Side-chain swaps in a nanobody against a DUF924 domain-containing protein

Target sequence: MSQTITADQILTFWFEEIEPKLWWIKDVEFDEQIKQRFGEILAQAKRGELSHWRVTPQGRLAEIIVLDQFSRNIYRDTPAAFEADTLALVLAQEAVAQQVDLALKPKQVPFLFMPYMHSESAMIHQVAVKLFNREAAMANLAFELRHKAIIDRFGRYPHRNAILGRESTAEEIAFLREPGSSF

Starting nanobody sequence: EVQLVESGGGLVQPGGSLRLSCAASGRTFSAIPMAWFRQAPGQEREFVAGIISINGTTLYADSVRGRFTNSRDNSKNTLYLQMNSLRAEDTAVYYCAAFPKLEGIVIDDGPAKIYWGQGTLVTVSS

This is the structural model for those sequences.
Amino acid sequence: MSQTITADQILTFWFEEIEPKLWWIKDVEFDEQIKQRFGEILAQAKRGELSHWRVTPQGRLAEIIVLDQFSRNIYRDTPAAFEADTLALVLAQEAVAQQVDLALKPKQVPFLFMPYMHSESAMIHQVAVKLFNREAAMANLAFELRHKAIIDRFGRYPHRNAILGRESTAEEIAFLREPGSSF
Amino acid sequence: EVQLVESGGGLVQPGGSLRLSCAASGRTFSAIPMAWFRQAPGQEREFVAGIISINGTTLYADSVRGRFTNSRDNSKNTLYLQMNSLRAEDTAVYYCAAFPKLEGIVIDDGPAKIYWGQGTLVTVSS
């Protein structure tokens, strides 16, 4: 009653209502749709107001998708796109510790692990490779390996430097000219 | 359509060496991530070594680092895995995989289509 959007509505939207292709493309109309419909629930998630979603595996996943994925759609190319990354990662770590991944549908499992892929921590990527190295997440493993290689080399994502107001090193500037350096 | 054919597997003593080849056909593979996986009886497939960029960046599973060398010959469309200092736990069917990006995808967080070879058996026996 007190909420306009439920965890089930997030999962239905993400896994049933939209074409899976939209997960992986930059589309201004799709981003605006997410902003209009889910902007308020993202603000609530960032304030920690959705803790009651954590009583089920599905609710935990929904909160993580809001923080990790909707942030990127709503705040694309701004620092705000990354502001909730650590919170999403901590929630994903707790969900993994509770074996939430075993209770999810195969198509849902990669999204539980995406906060690990988005981390700028080399230590986190050592875990991420293991998490994605399973049947349900194998299709995303190639990109996790690419993300890990970048973090192992630089300790951060150079393509985020301009967005975050971080000065690039000479090596990062040279890397940004290579094919496949931005994503 | 992509076809991958592994060869070079066989029986080898502990401490020995083998070189696996993965011949690829169907299109140019210089820009496509490729990797070796292995599967021991009763286990899920696991990552062994991969080449993930056009510049030849290679990653290795911790269990093989320092012993295995992954390389690619783009002129022959062939991926190689040089396996040295083999151990009994390296016994598995070794698979070559290619991960071309799905058509229309621009965010590299997303899934790749996976093309698998048929596998080649490596047996390391004492």

The site on this DUF924 domain-containing protein has a largely hydrophobic helical surface, including Met138, Ala139, Leu141, Ala142, Phe143 and Leu145, with Arg146 supplying a positive charge. The nanobody's framework and CDR2 lie against this surface, while its long CDR3 also reaches target Trp24 and His118. Residues are numbered sequentially along each chain, without an antibody numbering scheme.

Nothing here is measured: all structures and outcomes come from computational prediction. Each variant is compared with the parent, meaning the best design up to that point.

The first variant swaps Asp108 to Ser and Asp109 to Glu in CDR3, and its predicted engagement with the target remains about steady. In the parent, Asp108 forms a salt bridge with target Arg146, and Asp109 hydrogen-bonds to target His118 and His147. Serine removes a charge and glutamate extends one by a carbon, but the variant cannot be placed reliably, so the tie is unexplained. The parent stays.

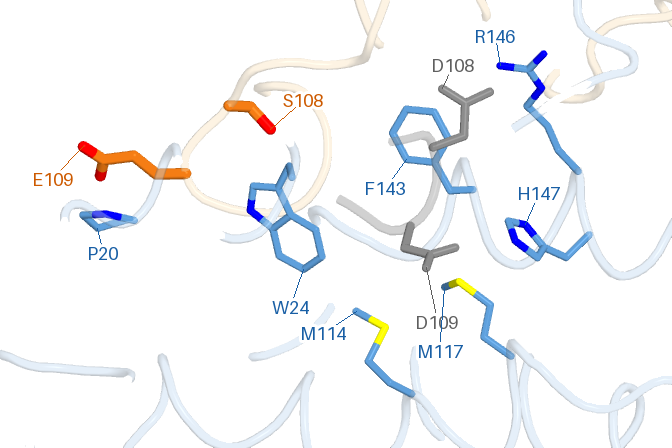
Asp108 to Ser and Asp109 to Glu, overlaid on the parent's pose near target Trp24, Arg146 and His147, with old side chains gray, new ones orange and target residues blue. The close-ups each come from a single predicted structure, whose polar contacts are dashed; the discussion ignores those that don't recur across predictions.

Our calculations indicate that Ile52 to Leu, in CDR2, is roughly neutral toward complex formation. Isoleucine rests on target Leu145 and Arg146, whereas leucine rests on Leu145 and Ala149. This looks like an even trade between hydrophobic side chains of equal size, and Ile52 is retained.

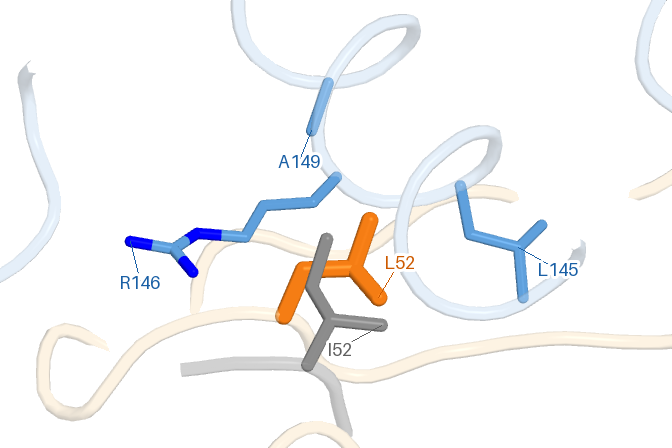
Ile52 to Leu beside target Leu145, Arg146 and Ala149.

Swapping Asp108 to Asn and Pro111 to Arg weakens the predicted association relative to the parent. Asparagine lacks the charge that pairs with target Arg146, and arginine replaces a rigid ring lying against target Trp24 and Ala139. Either could matter, but the new pose is uncertain and neither swap is kept.

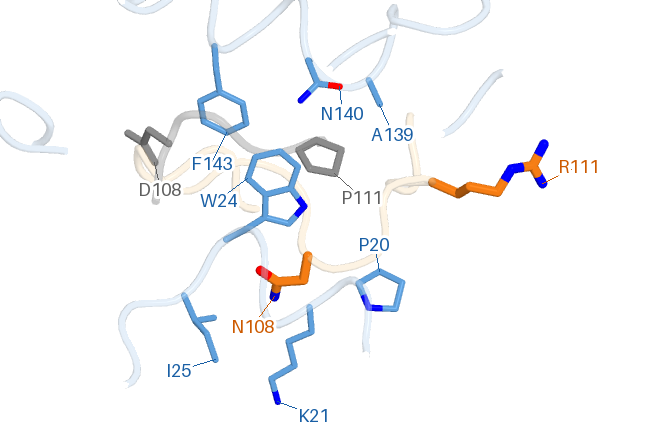
Asp108 to Asn and Pro111 to Arg, overlaid on the parent's pose near target Trp24, Ala139 and Phe143.

A variant with Ile54 to Val, Phe99 to Glu and Ile107 to Leu is set against the parent, and its computed binding is inferior. The original residues touch target Pro179, Ala142 and the stretch from Trp24 to Lys26, respectively. Putting a carboxylate where an aromatic ring meets Ala142 is the most drastic change and a plausible cause, though no dependable pose supports that reading. The parent stands.

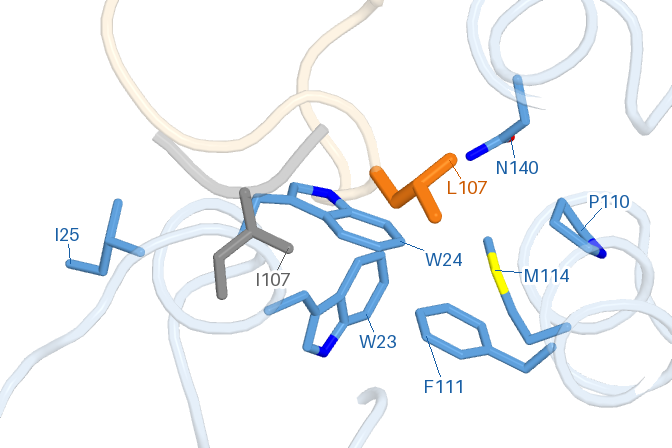
Ile107 to Leu, overlaid on the parent's pose near target Trp23, Trp24 and Ile25.

With Ile54 to Glu and Pro100 to Val, the next variant is predicted to be a much stronger binder than the parent. Position 54 loses its contact with target Pro179, and position 100 makes no consistent contact before or after. Binder Asp109 adds packing against target Met114, which hardly explains so large a gain. Replacing proline may let CDR3 settle differently, but the swaps are not separated. This variant becomes the parent.

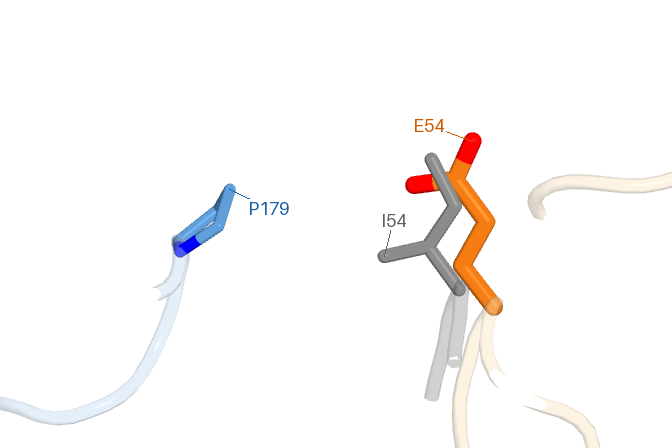
Ile54 to Glu near target Pro179.

Swapping Phe99 to Asn and Asp109 to Glu makes predicted engagement fade sharply. The ring on target Ala142 gives way to a small polar group. The longer acid may also fit poorly where Asp109 sits among target Trp24, Met114, Met117, His118 and His147. The variant's pose is unresolved, but Glu109 appeared in the earlier tie, which casts somewhat more suspicion on Asn99. Both swaps are dropped.

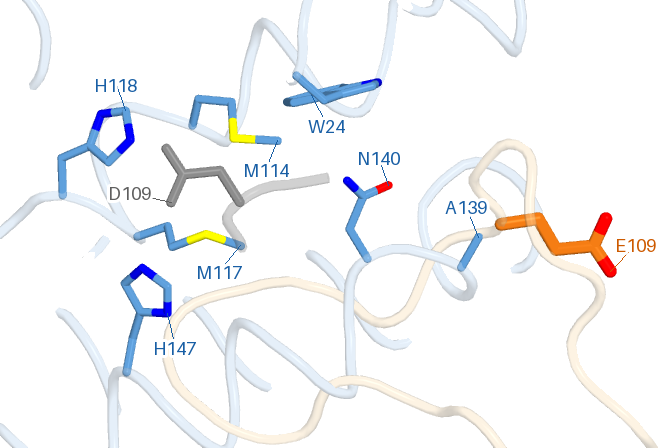
Asp109 to Glu, overlaid on the parent's pose near target Trp24, His118 and His147.

The calculations indicate that Ala31 to Ile, Thr57 to Leu and Ile107 to Leu together favor complex formation. Position 31, in CDR1, still has no stable contact. Leu57 packs against target Ala149, which threonine only grazed, and Leu107 preserves the backbone hydrogen bond to target Trp24 and the surrounding packing. Elsewhere, binder Arg45 and Asn55 gain hydrogen bonds to target Asn133 and Glu178, while Asp109 loses its bond to His147. No single swap can be credited, and all three pass into the new parent.

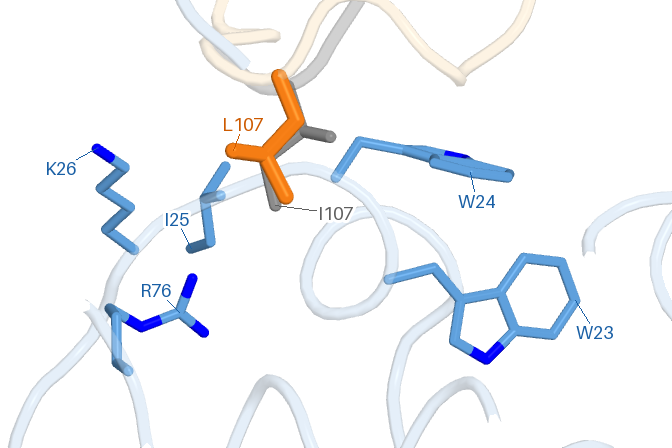
Ile107 to Leu beside target Trp24, Ile25 and Lys26.

Relative to that parent, Pro33 to Leu with Glu54 to Ile strengthens the modelled association. Proline had no lasting contact, whereas Leu33 reaches target Ala142 and Leu145, and neighboring binder Ile32 now meets Ala142 and Phe143. Glu54, which by this stage forms a salt bridge with target Arg146, gives that up as isoleucine returns to Pro179. Fuller coverage of the hydrophobic helix plausibly outweighs the lost ion pair. Both swaps carry forward.

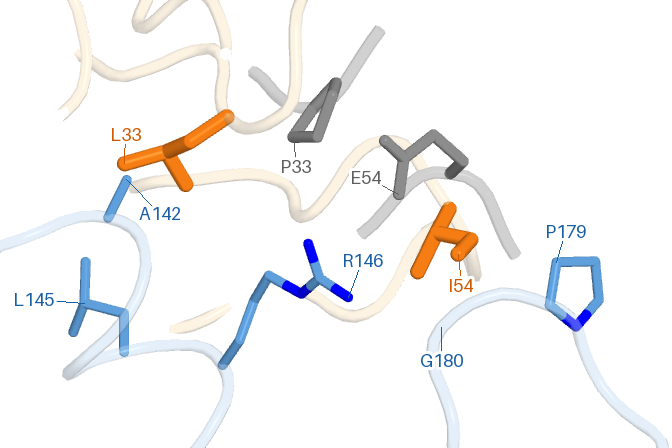
Pro33 to Leu and Glu54 to Ile near target Ala142, Leu145, Arg146 and Pro179.

When a variant with Asp108 to Leu, Ala112 to Gly and Ile114 to Leu is set against the parent, its predicted binding is far inferior. Leu108 still lies against target Phe143 and Phe183 but cannot pair with Arg146. Gly112 keeps the backbone hydrogen bond to target Ala139 while probably loosening the loop, and Leu114 holds Met138 but loses Ala139. The missing salt bridge may contribute, although the earlier tie with Ser108 cautions against blaming charge alone. The parent is unchanged.

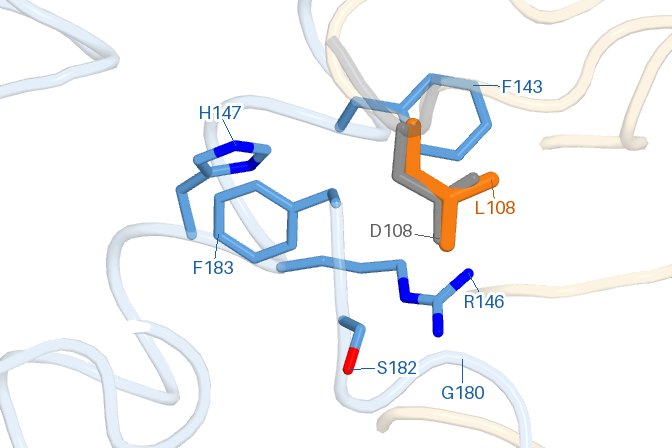
Asp108 to Leu among target Phe143, Arg146 and Phe183.

Versus the parent, the Leu107 to Met variant is predicted to be about as good a binder. Methionine keeps both the backbone hydrogen bond to target Trp24 and the packing along Trp24 to Lys26. A main-chain bond does not need a particular side chain, which may explain the tolerance. Leu107 stays.

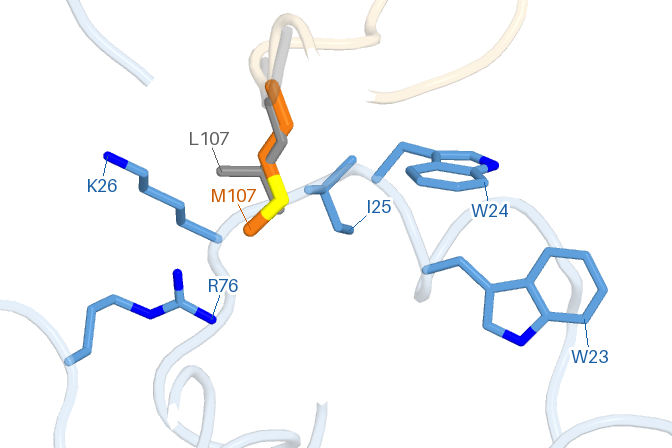
Leu107 to Met beside target Trp24, Ile25 and Lys26.

With Ile32 to Arg and Phe99 to Leu, engagement with the target likely falls steeply. Arginine loses isoleucine's contacts with target Ala142 and Phe143, and its charge seems ill suited to a nonpolar patch near Arg146. Leu99 still touches Ala142, but with a smaller side chain. Both swaps may thin the coverage of the same patch, and neither is adopted.

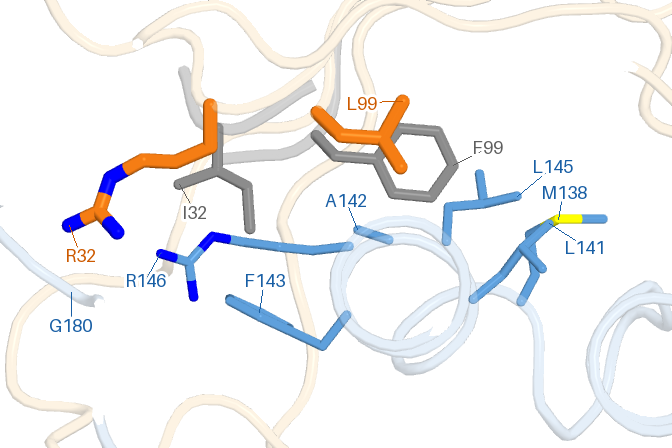
Ile32 to Arg and Phe99 to Leu near target Ala142, Phe143 and Arg146.

Our calculations indicate that Leu33 to Ile, Ile54 to Ser and Gly110 to Pro jointly disfavor complex formation. Ile33 keeps target Ala142 and Leu145 and adds Arg146, while Ser54 only brushes Pro179. Gly110 had a backbone hydrogen bond to target Asn140, which is lost with proline, a residue that has no amide hydrogen and restricts the backbone. The pose shifts and binder Ile32 leaves the helix, so the cost may be spread widely. The parent is kept.

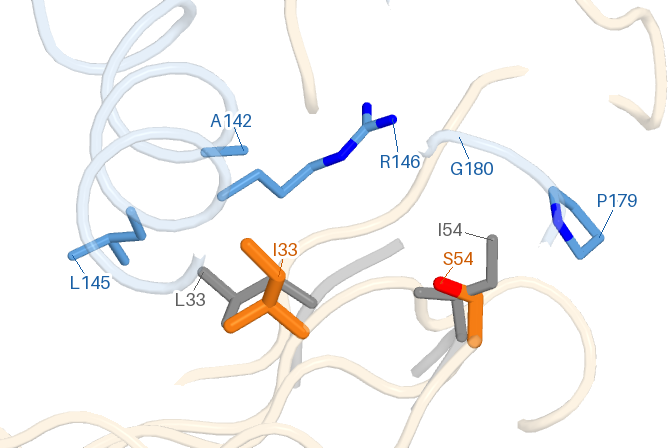
Leu33 to Ile and Ile54 to Ser near target Ala142, Leu145, Arg146 and Pro179.

Three CDR2 swaps, Ile52 to Tyr, Asn55 to Gln and Leu59 to Pro, weaken the computed association relative to the parent. Tyr52 adds hydrogen bonds to the backbone of target Ala142 and Arg146, Gln55 reaches Phe175 and Glu178, and Pro59 still touches Leu145. These contacts do not explain the decline. Proline may strain the strand, or tyrosine may disturb CDR1, since binder Ile32 loses Ala142. None is carried forward.

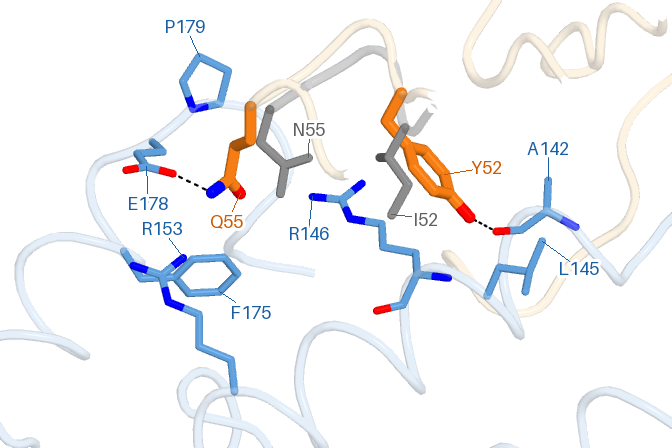
Ile52 to Tyr and Asn55 to Gln near target Ala142, Arg146, Phe175 and Glu178.

A variant with Ile54 to Ala, Leu59 to Tyr and Phe99 to Glu has far poorer predicted binding than the parent. It shortens the side chain at target Pro179, enlarges the one at Leu145 and again brings a charge toward Ala142. With no trustworthy pose, the cause remains open, though the loss matches every other replacement of Phe99. The parent stays.

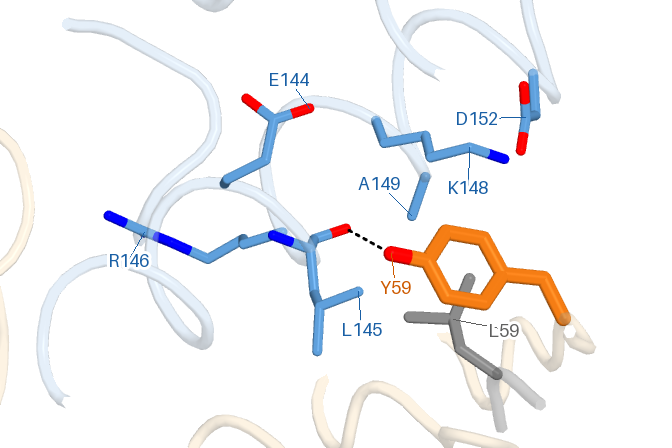
Leu59 to Tyr near target Leu145, Lys148 and Ala149.

Versus the parent, the Leu57 to Thr variant is probably the stronger binder. The restored threonine makes only glancing contact with target Ala149, where leucine packed, while binder Leu59 gains contact with target Lys148. The smaller, strand-favoring residue may help CDR2 sit better. This lone swap also suggests that the earlier gain involving Leu57 came from its companion swaps. Thr57 is kept.

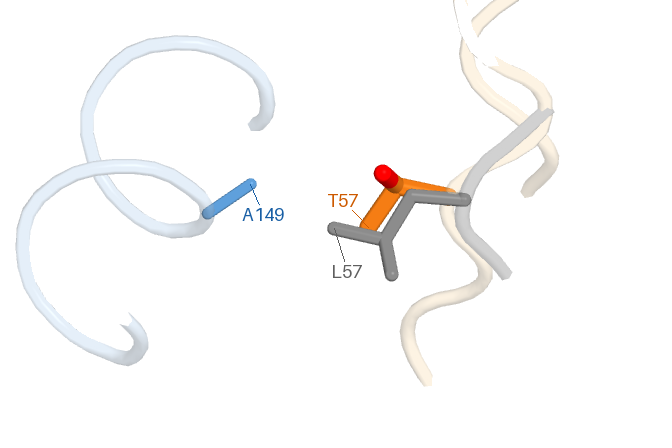
Leu57 to Thr beside target Ala149.

That variant is the best overall, with a confidently modelled interface and much better predicted binding than the start. Its net swaps are Ala31 to Ile, Pro33 to Leu, Pro100 to Val and Ile107 to Leu.

Final nanobody sequence: EVQLVESGGGLVQPGGSLRLSCAASGRTFSIILMAWFRQAPGQEREFVAGIISINGTTLYADSVRGRFTNSRDNSKNTLYLQMNSLRAEDTAVYYCAAFVKLEGIVLDDGPAKIYWGQGTLVTVSS

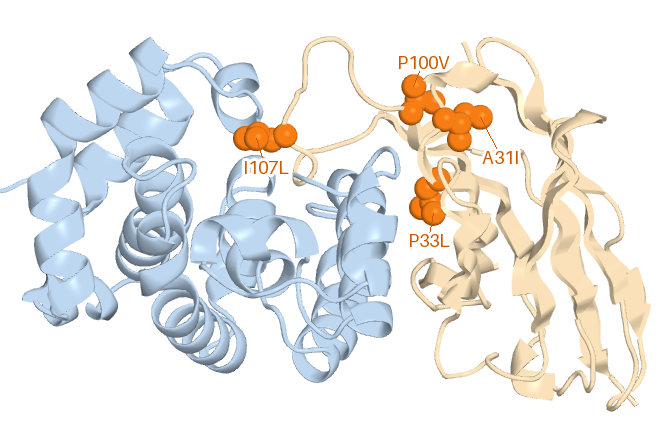
The final complex, with the target pale blue, the nanobody pale orange and side chains that differ from the start shown as orange spheres.

The predictions favor a binder that covers the target's helix with hydrophobic side chains. Binder Ile32, Leu33 and Phe99 gather around target Ala142, while Phe37, Phe47, Leu59, Ile114 and Trp116 cover Met138, Leu141 and Leu145 between them. CDR3 supplies backbone hydrogen bonds, from positions 106 and 107 to target Trp24, from 109 and 110 to Asn140, and from 112 to Ala139. Aspartates at 108 and 109, facing target Arg146 and His118, remain the best-supported choices, though neither was swapped alone.

The models accept leucine or methionine at 107 and isoleucine or leucine at 52, and prefer threonine to leucine at 57. They argue against replacing Phe99, putting arginine at 32 or 111, or introducing proline at 59 or 110, although each of those warnings rests on combined swaps. Extra contacts at the edge of the site do not reliably improve predicted binding, so the favored design preserves the hydrophobic center and the CDR3 backbone bonds first.